Antibody mutations against a DUF2513 domain-containing protein

The surface covered by this antibody Fv was mostly loop, bordered by short stretches of helix and strand, and it mixed charged side chains with exposed hydrophobic ones. It belonged to a DUF2513 domain-containing protein from Pseudomonadota.

Target sequence: MKRDWDTVRDILTKLESLPSTDHYLSLGDFELTDVSDAYAISYHMELLIEAGLVEGKMSRVLGGGPINFTATRLTWTGHEFLSL

Starting design: VH: DVQLQESGPSLVKPSQTLSLTCSVTGDKINVPSLSWIRKFPGNRLEYMGYVLFGELTYYNPSLKSRISITRDTSKNQYYLDLNSVTTEDTATYYCANENLDYWGQGTLVTVSA VL: DIVLTQSPATLSVTPGNSVSLSCRASQSIDDFLHWYQQKSHESPRLLIKFADLLDSGIPSRFSGSGSGTDFTLSINSVETEDFGMYFCQQNNQDPVTFGGGTKLEIK

A model of the two together, with the target as the first chain:
């Protein structure tokens, strides 16, 4: 699966809009139309956490489906990336 | 606000199919995934499975071949079918979102002759 | 399946005192351990995510700790609305499993 910059921007923008670190995004917070979209969001979220742009946790298992997550905030690097 | 409400029969006979509906209402009525969980007498909770977009399902292996979870997108309703029930299937049944942070109020189903 | 063993089964406490509830996993689940409260005739309510992350709107007298196999839910200065059942839940490995619960009751 390839990185999609529109998907990355959507994720980072949604995190920037959170009112505080007491709130989080999960897979269900995205306007997804089918399973393929869910896998794409999950894939990008994992990469963004790994790259240090997003602070959050991926779930370990979900029956072979898209891996869910709890994403709490953008990091400093994530904010800088979004401003480009 | 999202509200989840279970409905269906409160009494089912052994060997029959238990069929429940979860209705989703409120400001955000598009809930793409839904889980079913049950609580047995004695407070034991069991995760039953989920459906995502009416397409992708996961079922607990303990219920394999007996369980079906489906969605009617036009009504924003989700269904649980549990085949060949026994008295051991007596429980309170809940629907919940995938993260298990929004639960319905639950419905007690008794399986008895 | 991962077995979560909660102890004690029942914990009696006078309001104002503090308590700790234990959850032990049969194998390591890292920090993929979550805590729920369920009062009589109510649905489960999420309290703590990922062992120590307080869910939005949960009072700060609740806290969680632990990783691996041993986890603790702590309630500082128990209030009368805190009485009820407490469950731990893991999602590190399929299937999702729950602990047997701890009943918190008034002494």
């Amino acid at each position: 699966m390839k990185r999609d910059w529109d998907t990355v921007r959507d994720i980072l923008t949604k995190l920037e809009s959170l009112p505080s670190t007491d709130h989080y995004l999960s897979l269900g917070d995205f306007e997804l139309t089918d399973v393929s979209d869910a896998y794409a969001i999950s894939y990008h979220m994992e990469l963004l956490i790994e790259a240090g742009l997003v602070e959050g946790k991926m779930s370990r298992v979900l029956g072979g489906g898209p891996i869910n997550f709890t994403a709490t905030r953008l990091t400093w690097t994530g904010h800088e990336f979004l401003s480009l | 606000d999202v509200q989840l409400q279970e409905s269906g029969p409160s009494l089912v006979k052994p060997s029959q199919t238990l069929s429940l509906t979860c209705s989703v209402t409120g400001d955000k009525i598009n809930v793409p995934s839904l889980s079913w969980i049950r609580k047995f007498p004695g407070n034991r909770l069991e995760y039953m499975g989920y459906v995502l977009f009416g397409e992708l399902t996961y079922y607990n292996p303990s219920l394999k071949s007996r369980i079906s979870i489906t969605r009617d997108t036009s009504k924003n309703q989700y269904y649980l079918d549990l085949n060949s029930v026994t008295t051991e299937d007596t429980a309170t049944y809940y629907c919940a979102n995938e993260n298990l942070d929004y639960w319905g109020q639950g419905t007690l189903v008794t399986v008895s002759a | 399946d991962i077995v979560l063993t909660q102890s004690p089964a029942t914990l009696s406490v006078t309001p104002g005192n503090s308590v700790s509830l234990s959850c032990r996993a049969s194998q390591s689940i890292d920090d993929f351990l979550h805590w729920y409260q369920q009062k009589s005739h109510e649905s489960p309510r999420l309290l703590i995510k990922f062992a120590d992350l307080l869910d939005s709107g949960i009072p700060s007298r609740f806290s969680g700790s632990g990783s691996g196999t041993d986890f603790t839910l702590s309630i500082n200065s128990v209030e009368t609305e805190d009485f009820g059942m407490y469950f731990c839940q893991q999602n590190n490995q399929d299937p999702v499993t729950f602990g047997g619960g701890t009943k918190l009751e008034i002494k």

All structures and binding effects described here were computed, and none was measured. Binder residues carry HC (heavy chain) or LC (light chain), and unprefixed residues are the target's. Numbering runs sequentially along each chain. Each candidate was built on the running best, initially the starting design.

The variant with arginine in place of LC Ser56 was predicted to bind about as well as the running best. The serine had grazed Asp22, whereas the arginine lay against Tyr24 and hydrogen-bonded to it. The added contact brought no clear benefit, and the serine stayed.

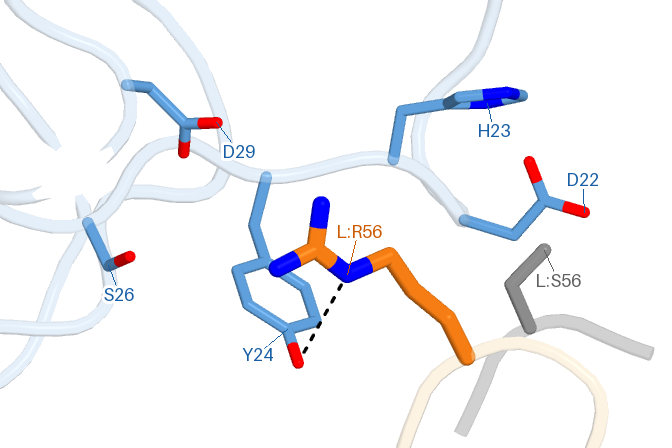
Arginine (orange) in place of LC Ser56 (gray), with target Asp22, His23 and Tyr24 in blue. Here and below, any dashes link polar atoms that lie close in one sampled model; the text counts only contacts that most of the models share.

With lysine in place of HC Phe53, predicted affinity was lower than for the running best. The CDR-H2 ring had covered Leu32, Thr33, Asp34 and Val35. The variant could not be placed reliably, so a mismatch between its charge and this partly hydrophobic patch was only a tentative explanation.

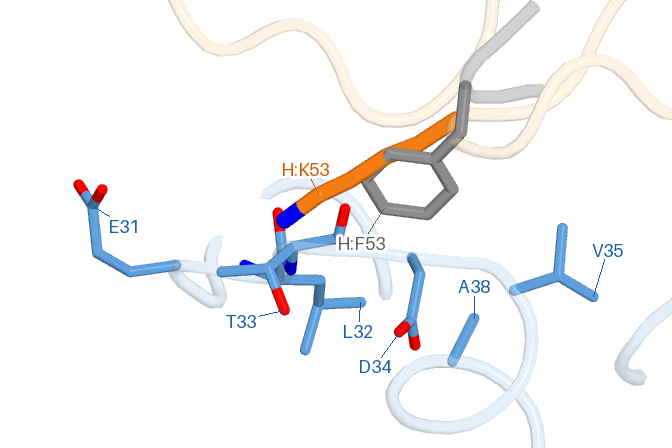
Lysine in place of HC Phe53, overlaid on the earlier design's pose beside target Leu32 through Val35.

The next candidate combined threonine in place of HC Ile29, leucine in place of HC Phe53, tyrosine in place of LC Phe32 and isoleucine in place of LC Asn91. It was computed to bind far more strongly and became the running best. HC Leu53 kept Leu32, Asp34 and Val35, while LC Tyr32 added packing against Lys57 and a hydrogen bond to the Met58 backbone, a plausible use of its new hydroxyl. HC Thr29 and LC Ile91 made little or no contact. No single mutation could be credited.

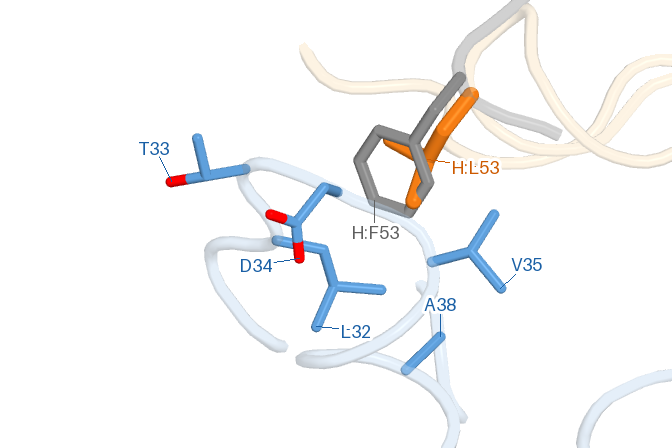
Leucine in place of HC Phe53, with target Leu32, Asp34 and Val35.

The modeled complex suggested that aspartate in place of HC Leu52 tightened binding, and it was carried forward. The leucine had rested on Val35 and Pro66, while the aspartate only brushed Gly65 and Pro66. Some neighboring contacts went too, but HC Lys28 reached Asp29 and Phe30, and HC Asn30 bonded to the Leu32 backbone. A smaller, polar residue may have let CDR-H1 settle closer.

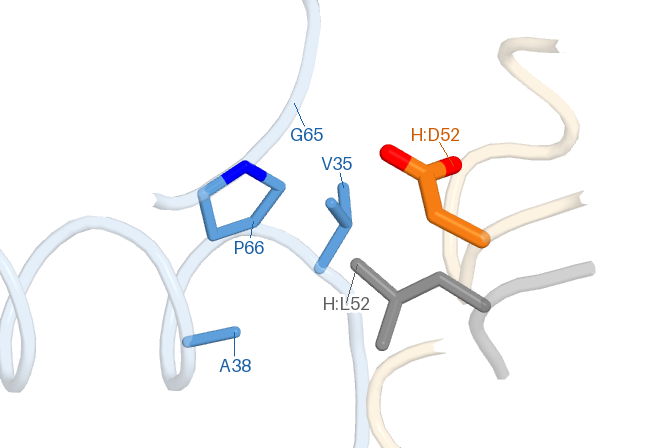
Aspartate in place of HC Leu52, with target Val35, Gly65 and Pro66.

Aspartates in place of HC Glu98, HC Asn99 and LC Asn92 were examined together with leucine in place of LC Asp94. Predicted binding was diminished. LC Asp92 formed a salt bridge with Arg60, but hydrogen bonds were lost from HC 98 to the Gly28 backbone, HC 99 to Ser26 and LC 94 to the Leu62 backbone. Those losses perhaps outweighed the new charge pair.

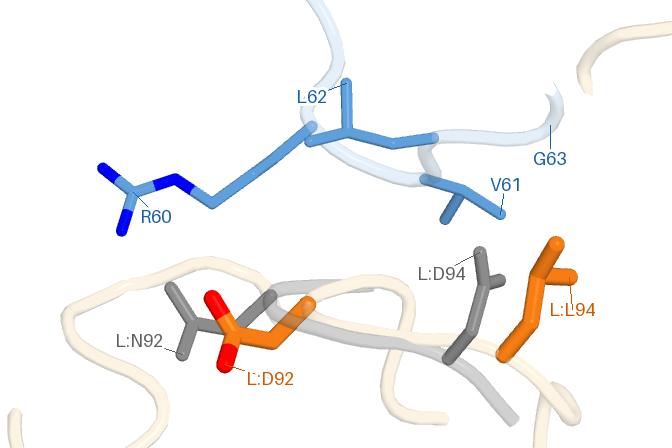
Leucine in place of LC Asp94 and aspartate in place of LC Asn92, with target Arg60 through Gly63.

Methionine in place of HC Tyr50, tyrosine in place of HC Asp52 and isoleucine in place of LC Val96 gave a worse prediction than the running best. The methionine gave up a hydrogen bond to the Leu62 backbone. HC Tyr52 packed against Leu27, Ala38 and Pro66, but the recently gained CDR-H1 contacts disappeared, consistent with bulk there holding that loop away.

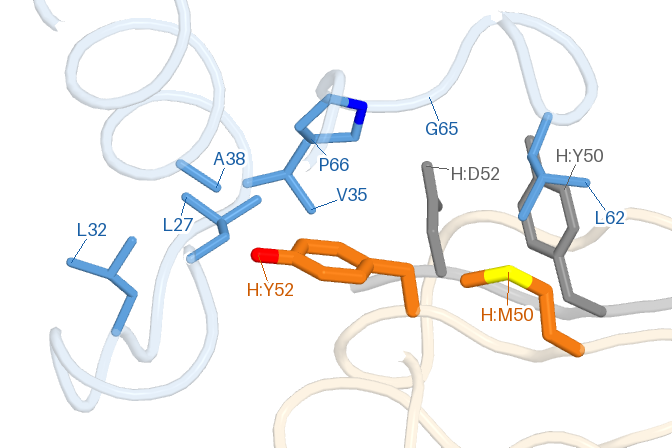
Tyrosine in place of HC Asp52 and methionine in place of HC Tyr50, with target Leu27, Ala38, Leu62 and Pro66.

A candidate with leucine in place of HC Lys28, phenylalanine in place of HC Leu53 and histidine in place of LC Asn92 was expected to bind far less tightly than the running best. HC Leu28 added contact with Glu31, and HC Phe53 with Thr33, while LC His92 lost the hydrogen bond to Arg60. That loss, the larger HC 53 side chain or the removal of positive charge beside Asp29 could each have contributed.

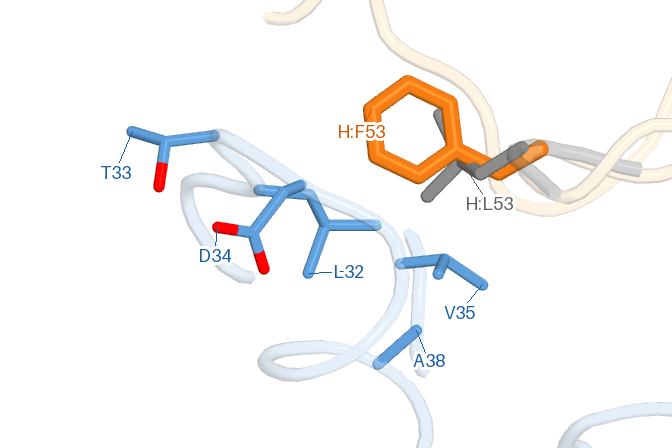
Phenylalanine in place of HC Leu53, with target Leu32 through Val35.

With valine in place of HC Leu34, predicted affinity was higher, and this became the running best. Neither side chain held a steady contact with the target. However, HC Thr29 gained a hydrogen bond to Glu31 and HC Leu53 regained Asp34, suggesting an indirect effect on how the loops sat.

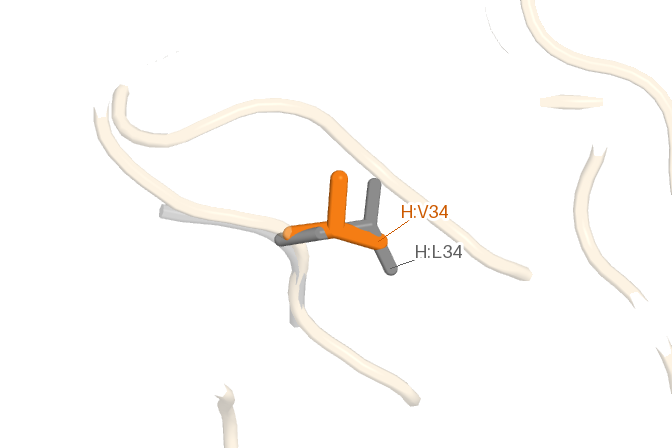
Valine in place of HC Leu34, with no target residue near enough to draw.

When tyrosine in place of LC Asp31 was assessed, computed binding was weaker than for the running best. A salt bridge with Lys57 became simple packing, so this CDR-L1 position appeared to benefit from its negative charge.

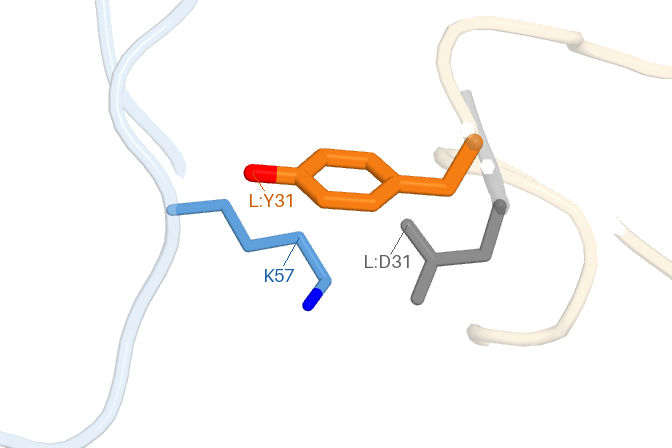
Tyrosine in place of LC Asp31, with target Lys57.

The model suggested that phenylalanine in place of HC Leu100 left binding essentially unchanged. The ring reached Leu62, where the leucine had made no steady contact, but neighboring HC Asn99 lost its bond to Ser26. The effects may have canceled, and the leucine stayed.

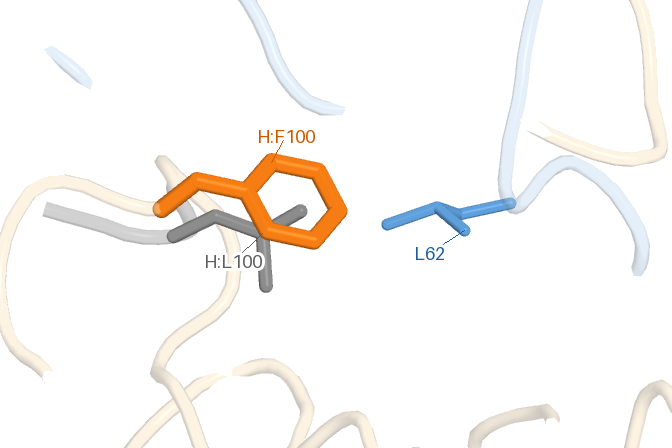
Phenylalanine in place of HC Leu100, with target Leu62.

Isoleucine in place of LC Leu33 was examined, and predicted binding was about the same. Neither isomer engaged the target, and the running best stood.

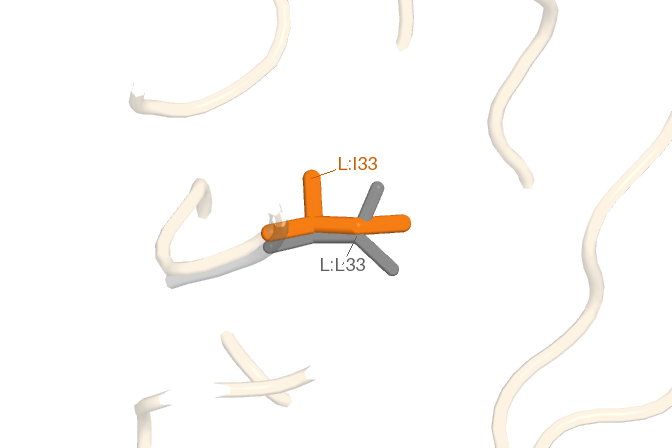
Isoleucine in place of LC Leu33, with no target residue near enough to draw.

Threonine in place of HC Leu56, leucine in place of LC Asp55 and tyrosines in place of LC Lys49 and LC Asn92 gave a prediction roughly equivalent to the running best. Packing grew around Tyr24 and Thr70, but the LC Asp30 salt bridge to Arg60 and the LC Tyr32 bond to Met58 were lost. This apparent trade of polar contacts for packing was not adopted.

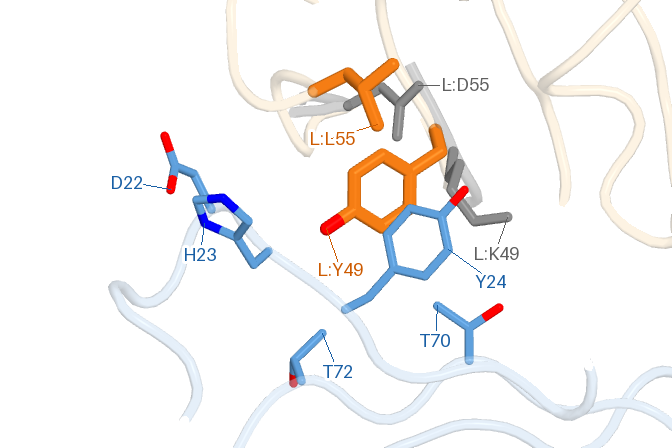
Tyrosine in place of LC Lys49 and leucine in place of LC Asp55, with target Asp22, Tyr24 and Thr70.

The variant with glutamine in place of HC Gly54, methionine in place of LC Lys49, proline in place of LC Leu54 and valine in place of LC Ile91 was expected to bind less tightly than the running best. The glutamine lay against Val35 and hydrogen-bonded to Tyr39, yet CDR-H1 lost its bonds to Glu31 and the Thr33 backbone. Removing a glycine or adding a proline can reshape a loop, though neither was tested alone.

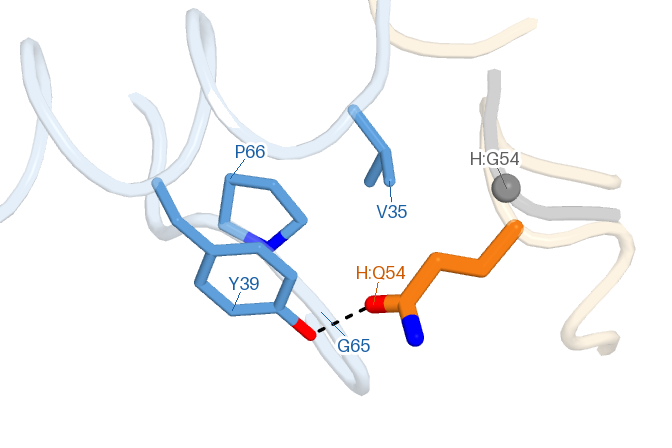
Glutamine in place of HC Gly54, with target Val35 and Tyr39.

With phenylalanine in place of HC Tyr50, predicted affinity was similar, and the running best was retained. Removing the hydroxyl ended the hydrogen bond to the Leu62 backbone and left only glancing contact, so that bond seemed dispensable.

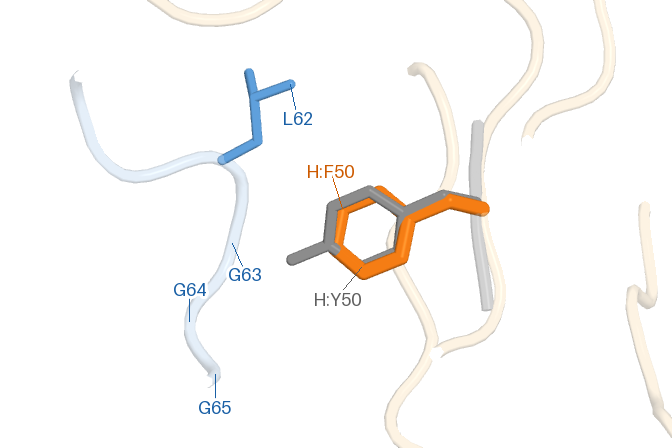
Phenylalanine in place of HC Tyr50, with target Leu62 and Gly64.

When tryptophan in place of HC Leu53 was assessed, computed binding was far weaker than for the running best. The indole added Thr33 and Ala38 to the leucine's contacts, but HC Lys28 left Asp29 and Phe30, and HC Thr29 lost Glu31. Bulk in CDR-H2 again seemed to come at the expense of CDR-H1.

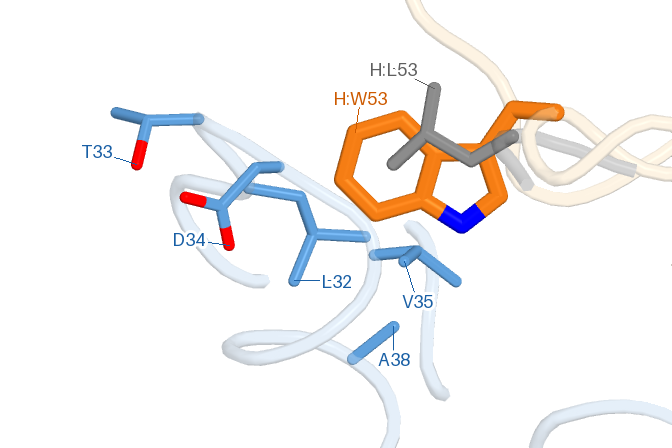
Tryptophan in place of HC Leu53, with target Leu32 through Val35 and Ala38.

Modeling suggested that methionine in place of HC Tyr50, isoleucine in place of LC Leu33 and aspartate in place of LC Ile91 together tightened binding, and all were carried forward. The methionine packed against Leu62 without the backbone bond, and LC Asp91 kept contact with Val61. HC Tyr58 also closed on Leu62, and LC Tyr32 bonded to Arg60. Credit remained uncertain, since LC Ile33 had been neutral alone and HC Met50 had appeared in a poorer combination.

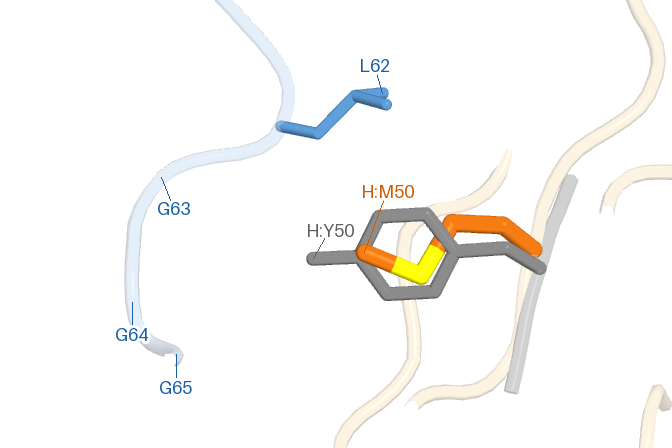
Methionine in place of HC Tyr50, with target Leu62 through Gly65.

Isoleucine in place of LC Lys49 was examined, and predicted binding was largely unaffected. This framework position kept Tyr24 but lost Thr70, and HC Asp101 lost its bond to Tyr24. The contacts did not explain why this cost so little, and the lysine stayed.

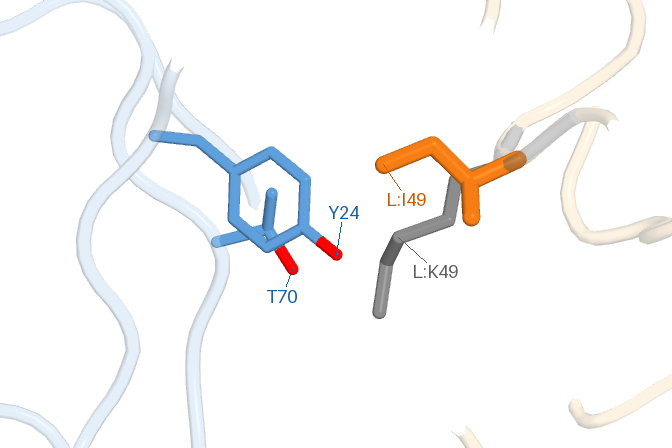
Isoleucine in place of LC Lys49, with target Tyr24 and Thr70.

The overall best design was predicted to bind far better than the start. It differed by HC Thr29, HC Val34, HC Met50, HC Asp52, HC Leu53, LC Tyr32, LC Ile33 and LC Asp91.

Final design: VH: DVQLQESGPSLVKPSQTLSLTCSVTGDKTNVPSVSWIRKFPGNRLEYMGMVDLGELTYYNPSLKSRISITRDTSKNQYYLDLNSVTTEDTATYYCANENLDYWGQGTLVTVSA VL: DIVLTQSPATLSVTPGNSVSLSCRASQSIDDYIHWYQQKSHESPRLLIKFADLLDSGIPSRFSGSGSGTDFTLSINSVETEDFGMYFCQQDNQDPVTFGGGTKLEIK

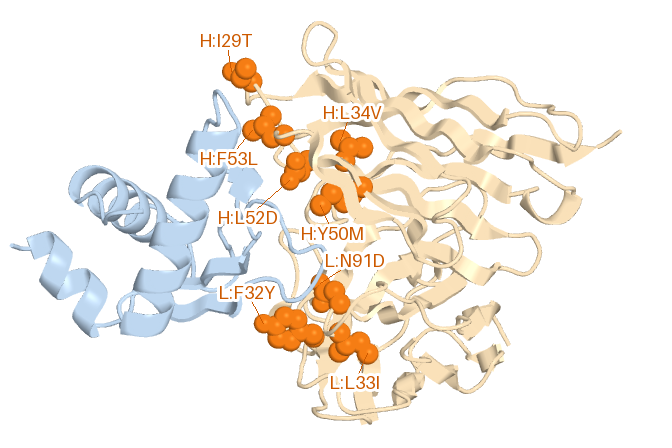
The whole final complex, with the target pale blue, the binder pale orange and the changed side chains as orange spheres.

Taken together, the predictions favored a medium aliphatic residue at HC 53 against Leu32 and Val35, a small polar one at HC 52 and valine at HC 34. These apparently let HC 28 to HC 30 lie along the target from Asp29 to Thr33. Around Leu62 the favored design set hydrophobic side chains at HC 47, HC 50 and HC 58. Its polar anchors were acids at LC 30 and LC 31 facing Arg60 and Lys57, tyrosine at LC 32, and hydrogen-bonding residues at HC 98, HC 99, LC 92 and LC 94. The predictions argued against lysine or a large aromatic at HC 53, bulk at HC 52, loss of the LC 31 charge, and extra packing that displaced the CDR-H1 contacts.